# Mutations in a minibinder against a DUF3168 domain-containing protein

The target is a DUF3168 domain-containing protein from *Desulfuromonas thiophila*.

Target sequence: MNAFFNALHALFATEPHNAFYSAIGGRFSYGEALPQGATPYAVFFGVTSLPTDTFSEELDDFSFQVNVYGSGTYQEVAVILSHCRALFDGAVLTVNGYDIMITREMQTPPWRDGDLWAAAIEFSTIIQET

Starting binder sequence: SAAELAERVLTMFEFFLWMIRKYLPGRRDFADELQRIYRDNSGMDAAANLLRFAYRIRGHFAEPQRRLFSTVVESLADYHGVDLNQ

Predicted structure:
Amino acid sequence: MNAFFNALHALFATEPHNAFYSAIGGRFSYGEALPQGATPYAVFFGVTSLPTDTFSEELDDFSFQVNVYGSGTYQEVAVILSHCRALFDGAVLTVNGYDIMITREMQTPPWRDGDLWAAAIEFSTIIQET
Amino acid sequence: SAAELAERVLTMFEFFLWMIRKYLPGRRDFADELQRIYRDNSGMDAAANLLRFAYRIRGHFAEPQRRLFSTVVESLADYHGVDLNQ
């Protein structure tokens, strides 16, 4: 999984910068927000199955989620999420001799998280041997 | 605008339906009622009725999904001025 998330971030950071990168000022971090609180930003992480859900765990081995946060409007966060979708939905990452195709699974409407608007998008993966 | 409201209503409907189907697959009655509400209402009536229904069923989700689902419902109700106790 570390190799996949490294490849994911490399796609995000590839120059010339995409609209998702530009909208969040490059503030795309694994697991947790950077400690300064600048907005907008996004975090990404693997989807962890509950202990009693072996089927979901097997299906979600390569699923991940991106949360976006903004201090502006509801619409700002919705637009950022659409940029995230445009970057990753249908993208193919080559990792350790496999092609990994990313597919949008679900996205949320924005919600309030303290003083921030938040929204989330979940992606699943399809792995093919190269 | 009316187009923006319709898009917001569609987004919440799709999210609620996805949550029900994924985490409450034995509750086809919940999925069916959500679809009826979306089909039979428009504009703010659709938003209000979808949010009220989602609020009523929120307790059927286990954690951590219950917390996320409830937070989304409450945030949207507040944003749209919908009273969840009606």

All structures and binding outcomes described here are computed predictions, not measurements.

## Step 1: Arg8Gln

With Arg8Gln, in helix 1 of the binder, the modelled interface improves. Both side chains rest against target Tyr74, but glutamine adds a hydrogen bond to target Gln75. The shorter, neutral amide appears better placed to pair with that residue. The mutation is kept, and this design becomes the parent sequence.

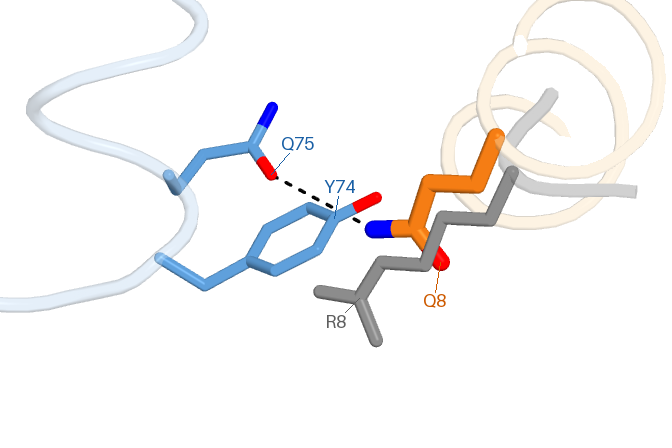
Arg8Gln beside target Tyr74 and Gln75, with the old side chain gray, the new one orange and target residues blue. These views use one predicted model apiece and draw its polar contacts as dashes; a bond that most other predictions lack is treated as absent in the text.

## Step 2: Trp18Tyr and Leu68Phe

Trp18Tyr and Leu68Phe together give higher predicted affinity. In helix 1, Tyr18 preserves the tryptophan's contact with target Met106. In helix 4, Leu68 has no steady partner, whereas Phe68 reaches target Thr108 and Trp111, while binder Thr71 loses contact with that tryptophan. The added aromatic packing may explain the gain, but neither mutation is tested alone. Both carry forward.

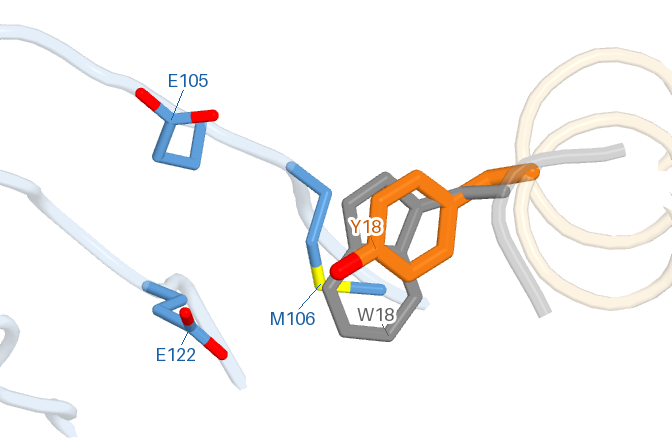
Trp18Tyr with target Glu105, Met106 and Glu122.

## Step 3: Tyr79Phe

The Tyr79Phe variant is predicted to bind more weakly. Either ring at this helix 4 position lies against target Tyr74 and Trp117, so the contacts do not explain the cost of removing the hydroxyl. The parent sequence keeps Tyr79.

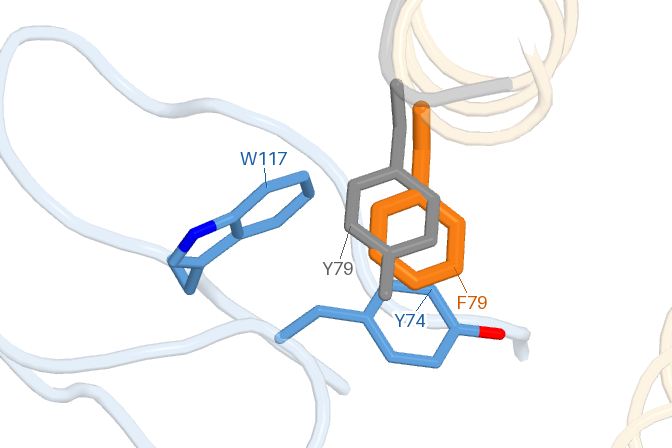
Tyr79Phe beside target Tyr74 and Trp117.

## Step 4: Phe68Thr and Tyr79Phe

When Phe68Thr accompanies Tyr79Phe, the modelled interface deteriorates sharply. Phe79 still meets target Tyr74 and Trp117, but the small, polar Thr68 loses the contacts with target Thr108 and Trp111. The decline exceeds that of Tyr79Phe alone, suggesting an added cost from threonine, perhaps through its short reach and poorer fit in a helix. Neither mutation is kept.

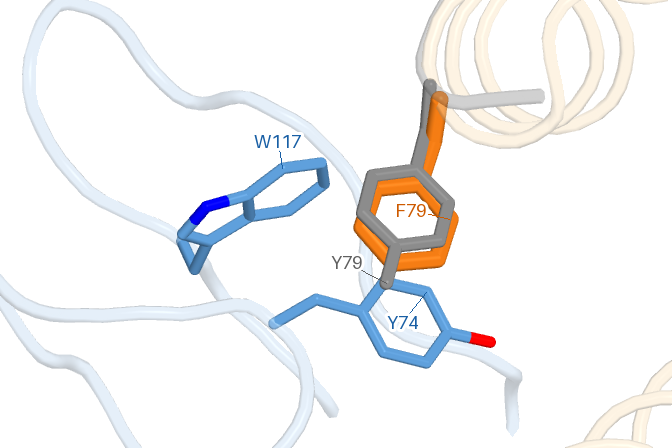
Tyr79Phe in the double mutant, with target Tyr74 and Trp117.

## Step 5: Phe15Trp and Tyr18Phe

For Phe15Trp with Tyr18Phe, both in helix 1, predicted affinity is lower. Position 15 still covers target Met106, Thr108 and Pro109, and position 18 still touches Met106. These unchanged contacts leave open whether the bulkier ring or the missing hydroxyl is responsible. The pair is discarded.

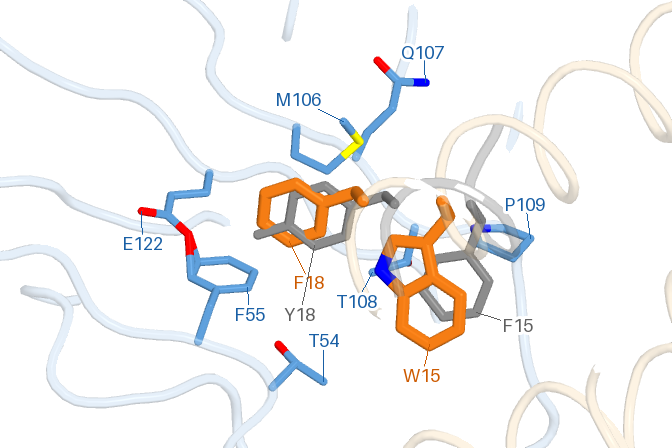
Phe15Trp and Tyr18Phe among target residues including Met106, Thr108, Pro109 and Glu122.

## Step 6: Asp78Glu

Asp78Glu leaves predicted affinity about the same. Neither acidic side chain makes steady contact with the target from this helix 4 position. Binder Thr71 regains its contact with target Trp111, without evident benefit, and the parent sequence stands.

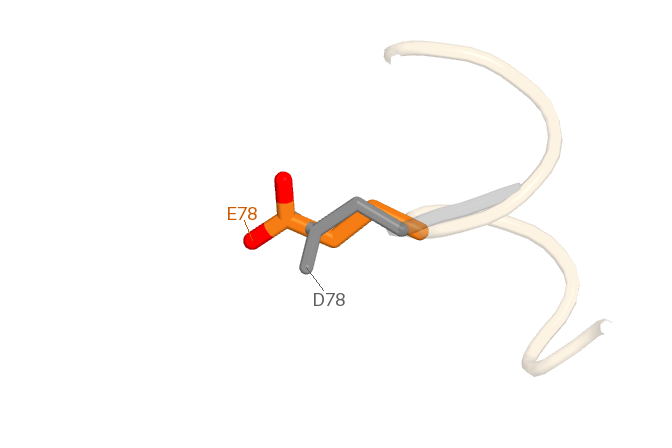
Asp78Glu, with no target residue near enough to be drawn.

## Step 7: Phe13Tyr and Leu76Asn

Carrying Phe13Tyr and Leu76Asn, the design is predicted to bind far more tightly. Position 13, in helix 1, has no steady target contact before or after. In helix 4, Leu76 makes nonpolar contacts with target Tyr74 and Pro109. Asn76 gives up Pro109 but stays against Tyr74, and it hydrogen bonds to both that tyrosine and the backbone of target Pro110. Binder Glu4, Met12 and Thr71 also gain contacts with target Gln75, Pro109 and Trp111, respectively.

The amide probably satisfies polar groups that leucine cannot, although a contribution from Tyr13 is not excluded. Both mutations enter the parent sequence.

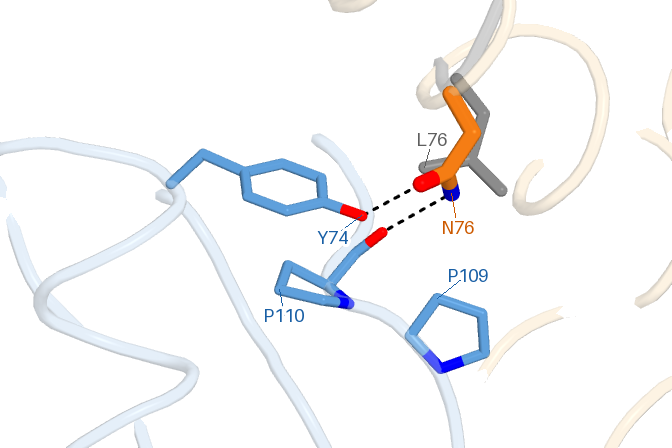
Leu76Asn with target Tyr74, Pro109 and Pro110.

## Step 8: Gln8Glu and Thr11Asp

Gln8Glu and Thr11Asp place two acids in helix 1, and the modelled interface is about as good as before. Glu8 stays against target Tyr74 but loses the hydrogen bond to target Gln75. Where Thr11 rests on target Pro109, Asp11 only grazes it and target Gln107. Gln75 also loses contact with binder Glu4 but gains a hydrogen bond with binder Tyr79, which may compensate. Neither mutation is retained.

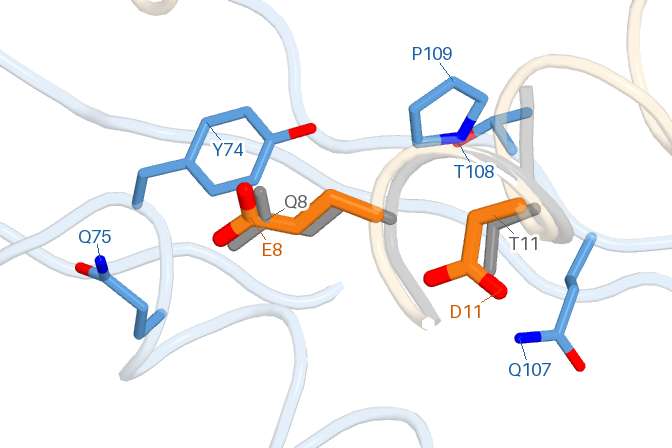
Gln8Glu and Thr11Asp near target Tyr74, Gln75, Gln107, Thr108 and Pro109.

## Step 9: Val72Ile

Val72Ile, in helix 4, makes little difference to predicted affinity. Valine already sits against target Pro109 and Trp111, and the larger isoleucine also reaches target Thr108. The site seems to accommodate an extra carbon without rewarding it, and Val72 stays.

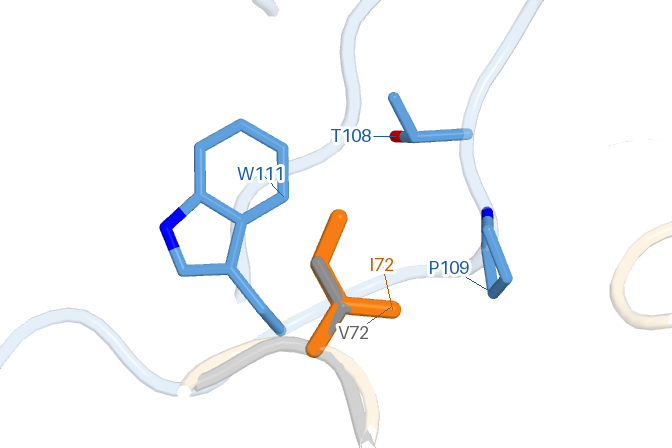
Val72Ile beside target Thr108, Pro109 and Trp111.

## Step 10: Thr11Ile and Thr71Val

With Thr11Ile and Thr71Val, the binder is predicted to bind about as tightly as the parent sequence. Ile11 keeps the contact with target Pro109, and Val71 that with target Trp111. Both replacements are branched like threonine but lack its hydroxyl, suggesting that neither hydroxyl is essential. The threonines remain.

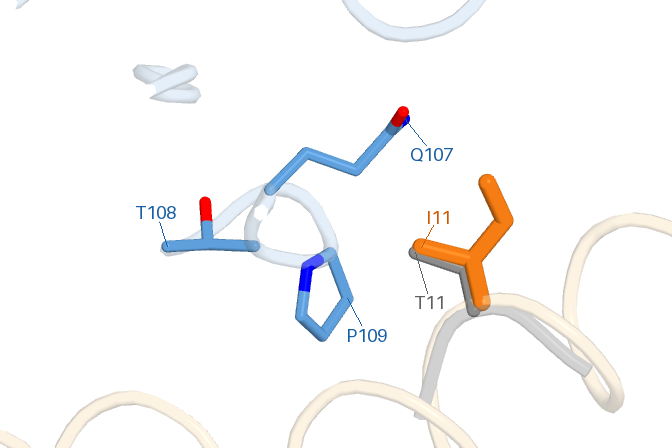
Thr11Ile with target Gln107, Thr108 and Pro109.

## Step 11: Tyr79Phe

Tyr79Phe, now made alongside binder Tyr13 and Asn76, leaves predicted affinity essentially unchanged. The ring again keeps its contacts with target Tyr74 and Trp117. The contrast with step 3 suggests that the hydroxyl's value depends on the surrounding sequence, possibly mattering less once Asn76 anchors helix 4. The mutation is not adopted.

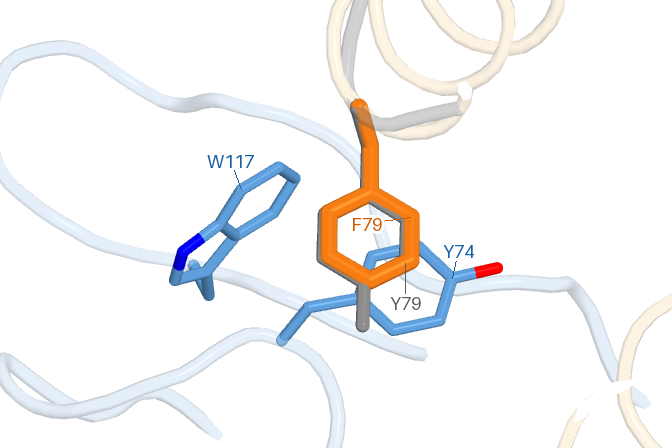
Tyr79Phe next to target Tyr74 and Trp117.

## Step 12: Glu4Asp

After Glu4Asp, the modelled interface neither improves nor deteriorates appreciably. The shorter acid still reaches target Gln75 from helix 1, so this difference in length appears unimportant. The parent sequence keeps Glu4.

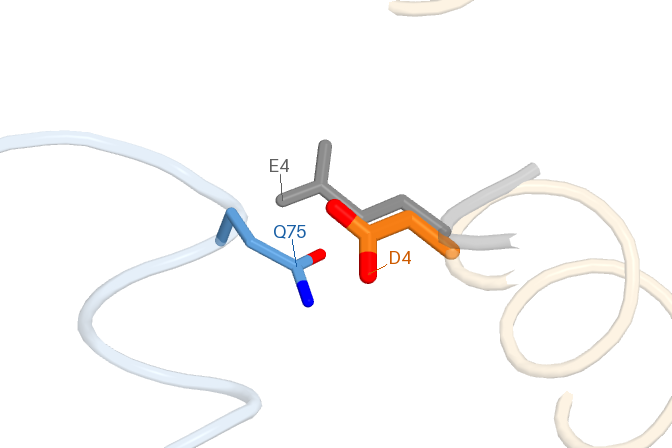
Glu4Asp beside target Gln75.

## Step 13: Lys22Arg and Phe68Met

Combining Lys22Arg with Phe68Met has no clear effect on predicted affinity. Lys22, in helix 1, forms a salt bridge with target Glu122 in the starting design but now only brushes target Ser49, and Arg22 has no steady partner. Met68 loses the contacts with target Thr108 and Trp111, while binder Tyr18 gains one with target Glu105. The ring at position 68 thus appears dispensable in this combination. Neither mutation carries forward.

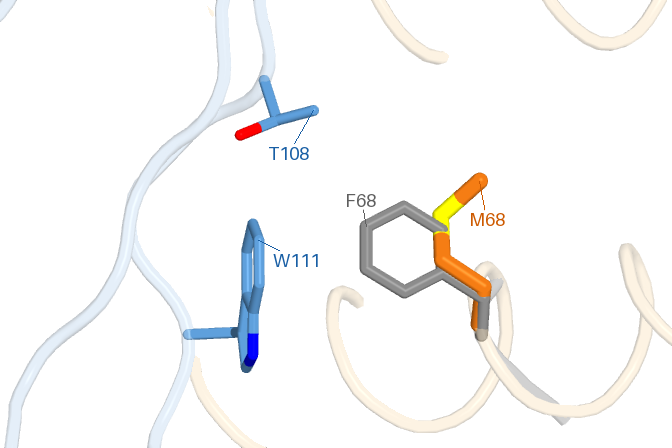
Phe68Met with target Thr108 and Trp111.

## Step 14: Gln8Asn and Phe15Ile

With Gln8Asn and Phe15Ile, predicted affinity is far lower. In the parent sequence, Gln8 engages target Tyr74 and Gln75, and Phe15 covers target Thr108 and Pro109. The variant cannot be placed reliably on the target, so its contacts are unknown. A shorter amide might miss Gln75, and isoleucine might not replace a flat ring against proline, but the two effects cannot be separated. Both mutations are dropped.

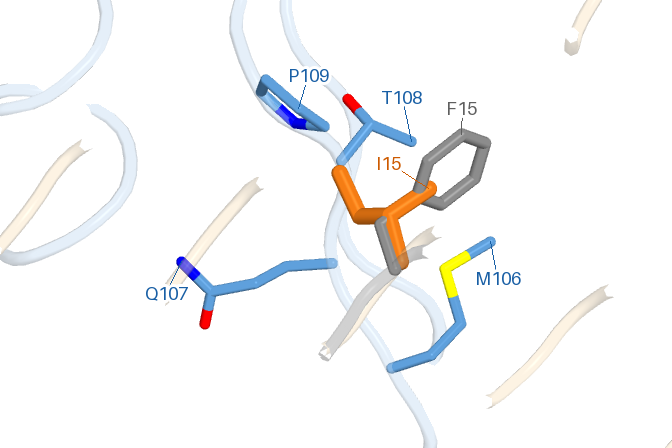
Phe15Ile, laid onto the earlier design's pose, with target Met106, Gln107, Thr108 and Pro109.

## Step 15: Phe15Tyr and Lys22Arg

The variant with Phe15Tyr and Lys22Arg is predicted to bind much as the parent sequence does. Tyr15 maintains the contacts with target Thr108 and Pro109, consistent with a six-membered ring suiting this loop. Arg22 makes only glancing contact with target Glu122, and binder Val72 loses contact with target Trp111. The parent sequence is unchanged.

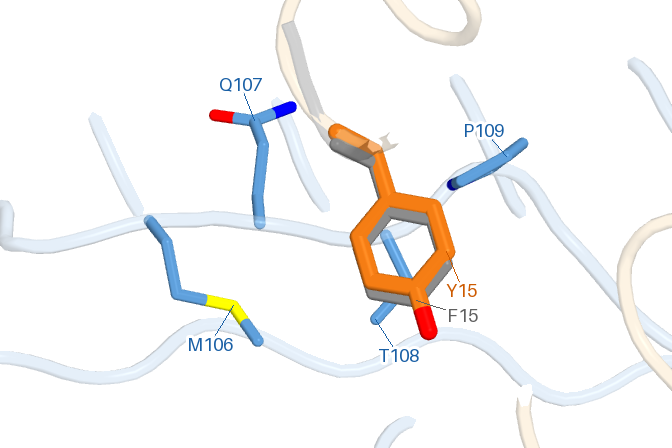
Phe15Tyr with target Met106, Gln107, Thr108 and Pro109.

## Step 16: Asn76Met

Asn76Met makes the modelled interface deteriorate greatly. Methionine touches target Tyr74, Pro109, Pro110 and Trp117, but the hydrogen bonds to Tyr74 and the Pro110 backbone disappear. Target Gln75 also loses its contact with binder Glu4 and its hydrogen bond with binder Gln8. This single mutation supports the inference from step 7 that polar pairing matters more here than nonpolar bulk. Asn76 is retained.

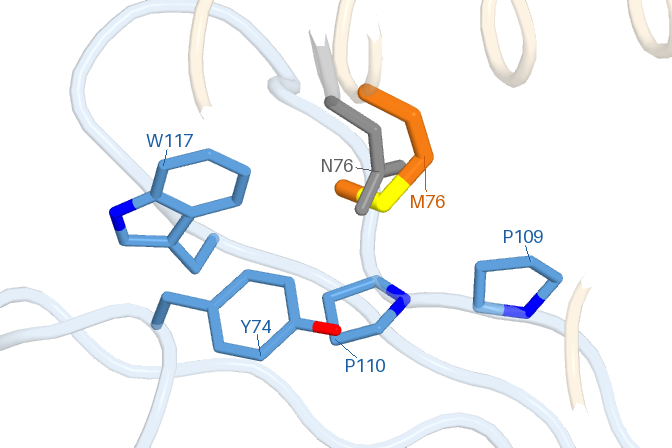
Asn76Met among target Tyr74, Pro109, Pro110 and Trp117.

## The resulting design

The best design overall comes from step 7 and carries Arg8Gln, Phe13Tyr, Trp18Tyr, Leu68Phe and Leu76Asn. It is predicted to bind far more tightly than the starting design, and its interface is modelled with confidence.

Final binder sequence: SAAELAEQVLTMYEFFLYMIRKYLPGRRDFADELQRIYRDNSGMDAAANLLRFAYRIRGHFAEPQRRFFSTVVESNADYHGVDLNQ

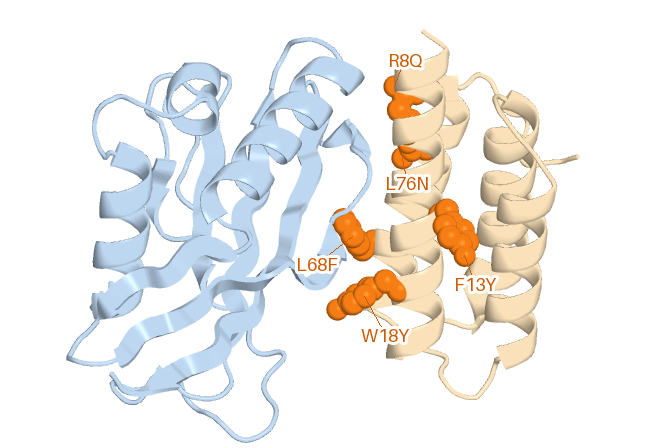
The final complex, with the target pale blue, the binder pale orange and side chains that differ from the start as orange spheres.

## What the predictions favor

Binder helices 1 and 4 carry the interface. The predictions favor asparagine at position 76, hydrogen bonding to target Tyr74 and the Pro110 backbone, and glutamine over arginine at position 8, pairing with target Gln75. Binder Ser75, never varied, adds a hydrogen bond to the backbone of target Arg112.

Around these polar contacts, the predictions favor phenylalanine or tyrosine at position 15, over target Thr108 and Pro109. Binder Tyr18 meets target Met106, Phe68 meets target Thr108 and Trp111, and Tyr79 meets target Tyr74 and Trp117. In the final sequence, Phe79 is tolerated, as is Met68 together with Arg22. Small or medium branched side chains suit positions 11, 71 and 72, along target Pro109 and Trp111.

The clearest thing to avoid is a nonpolar side chain at position 76, even one that touches more of the target. The predictions also disfavor Gln8Asn with Phe15Ile, Phe15Trp with Tyr18Phe, and Phe68Thr with Tyr79Phe.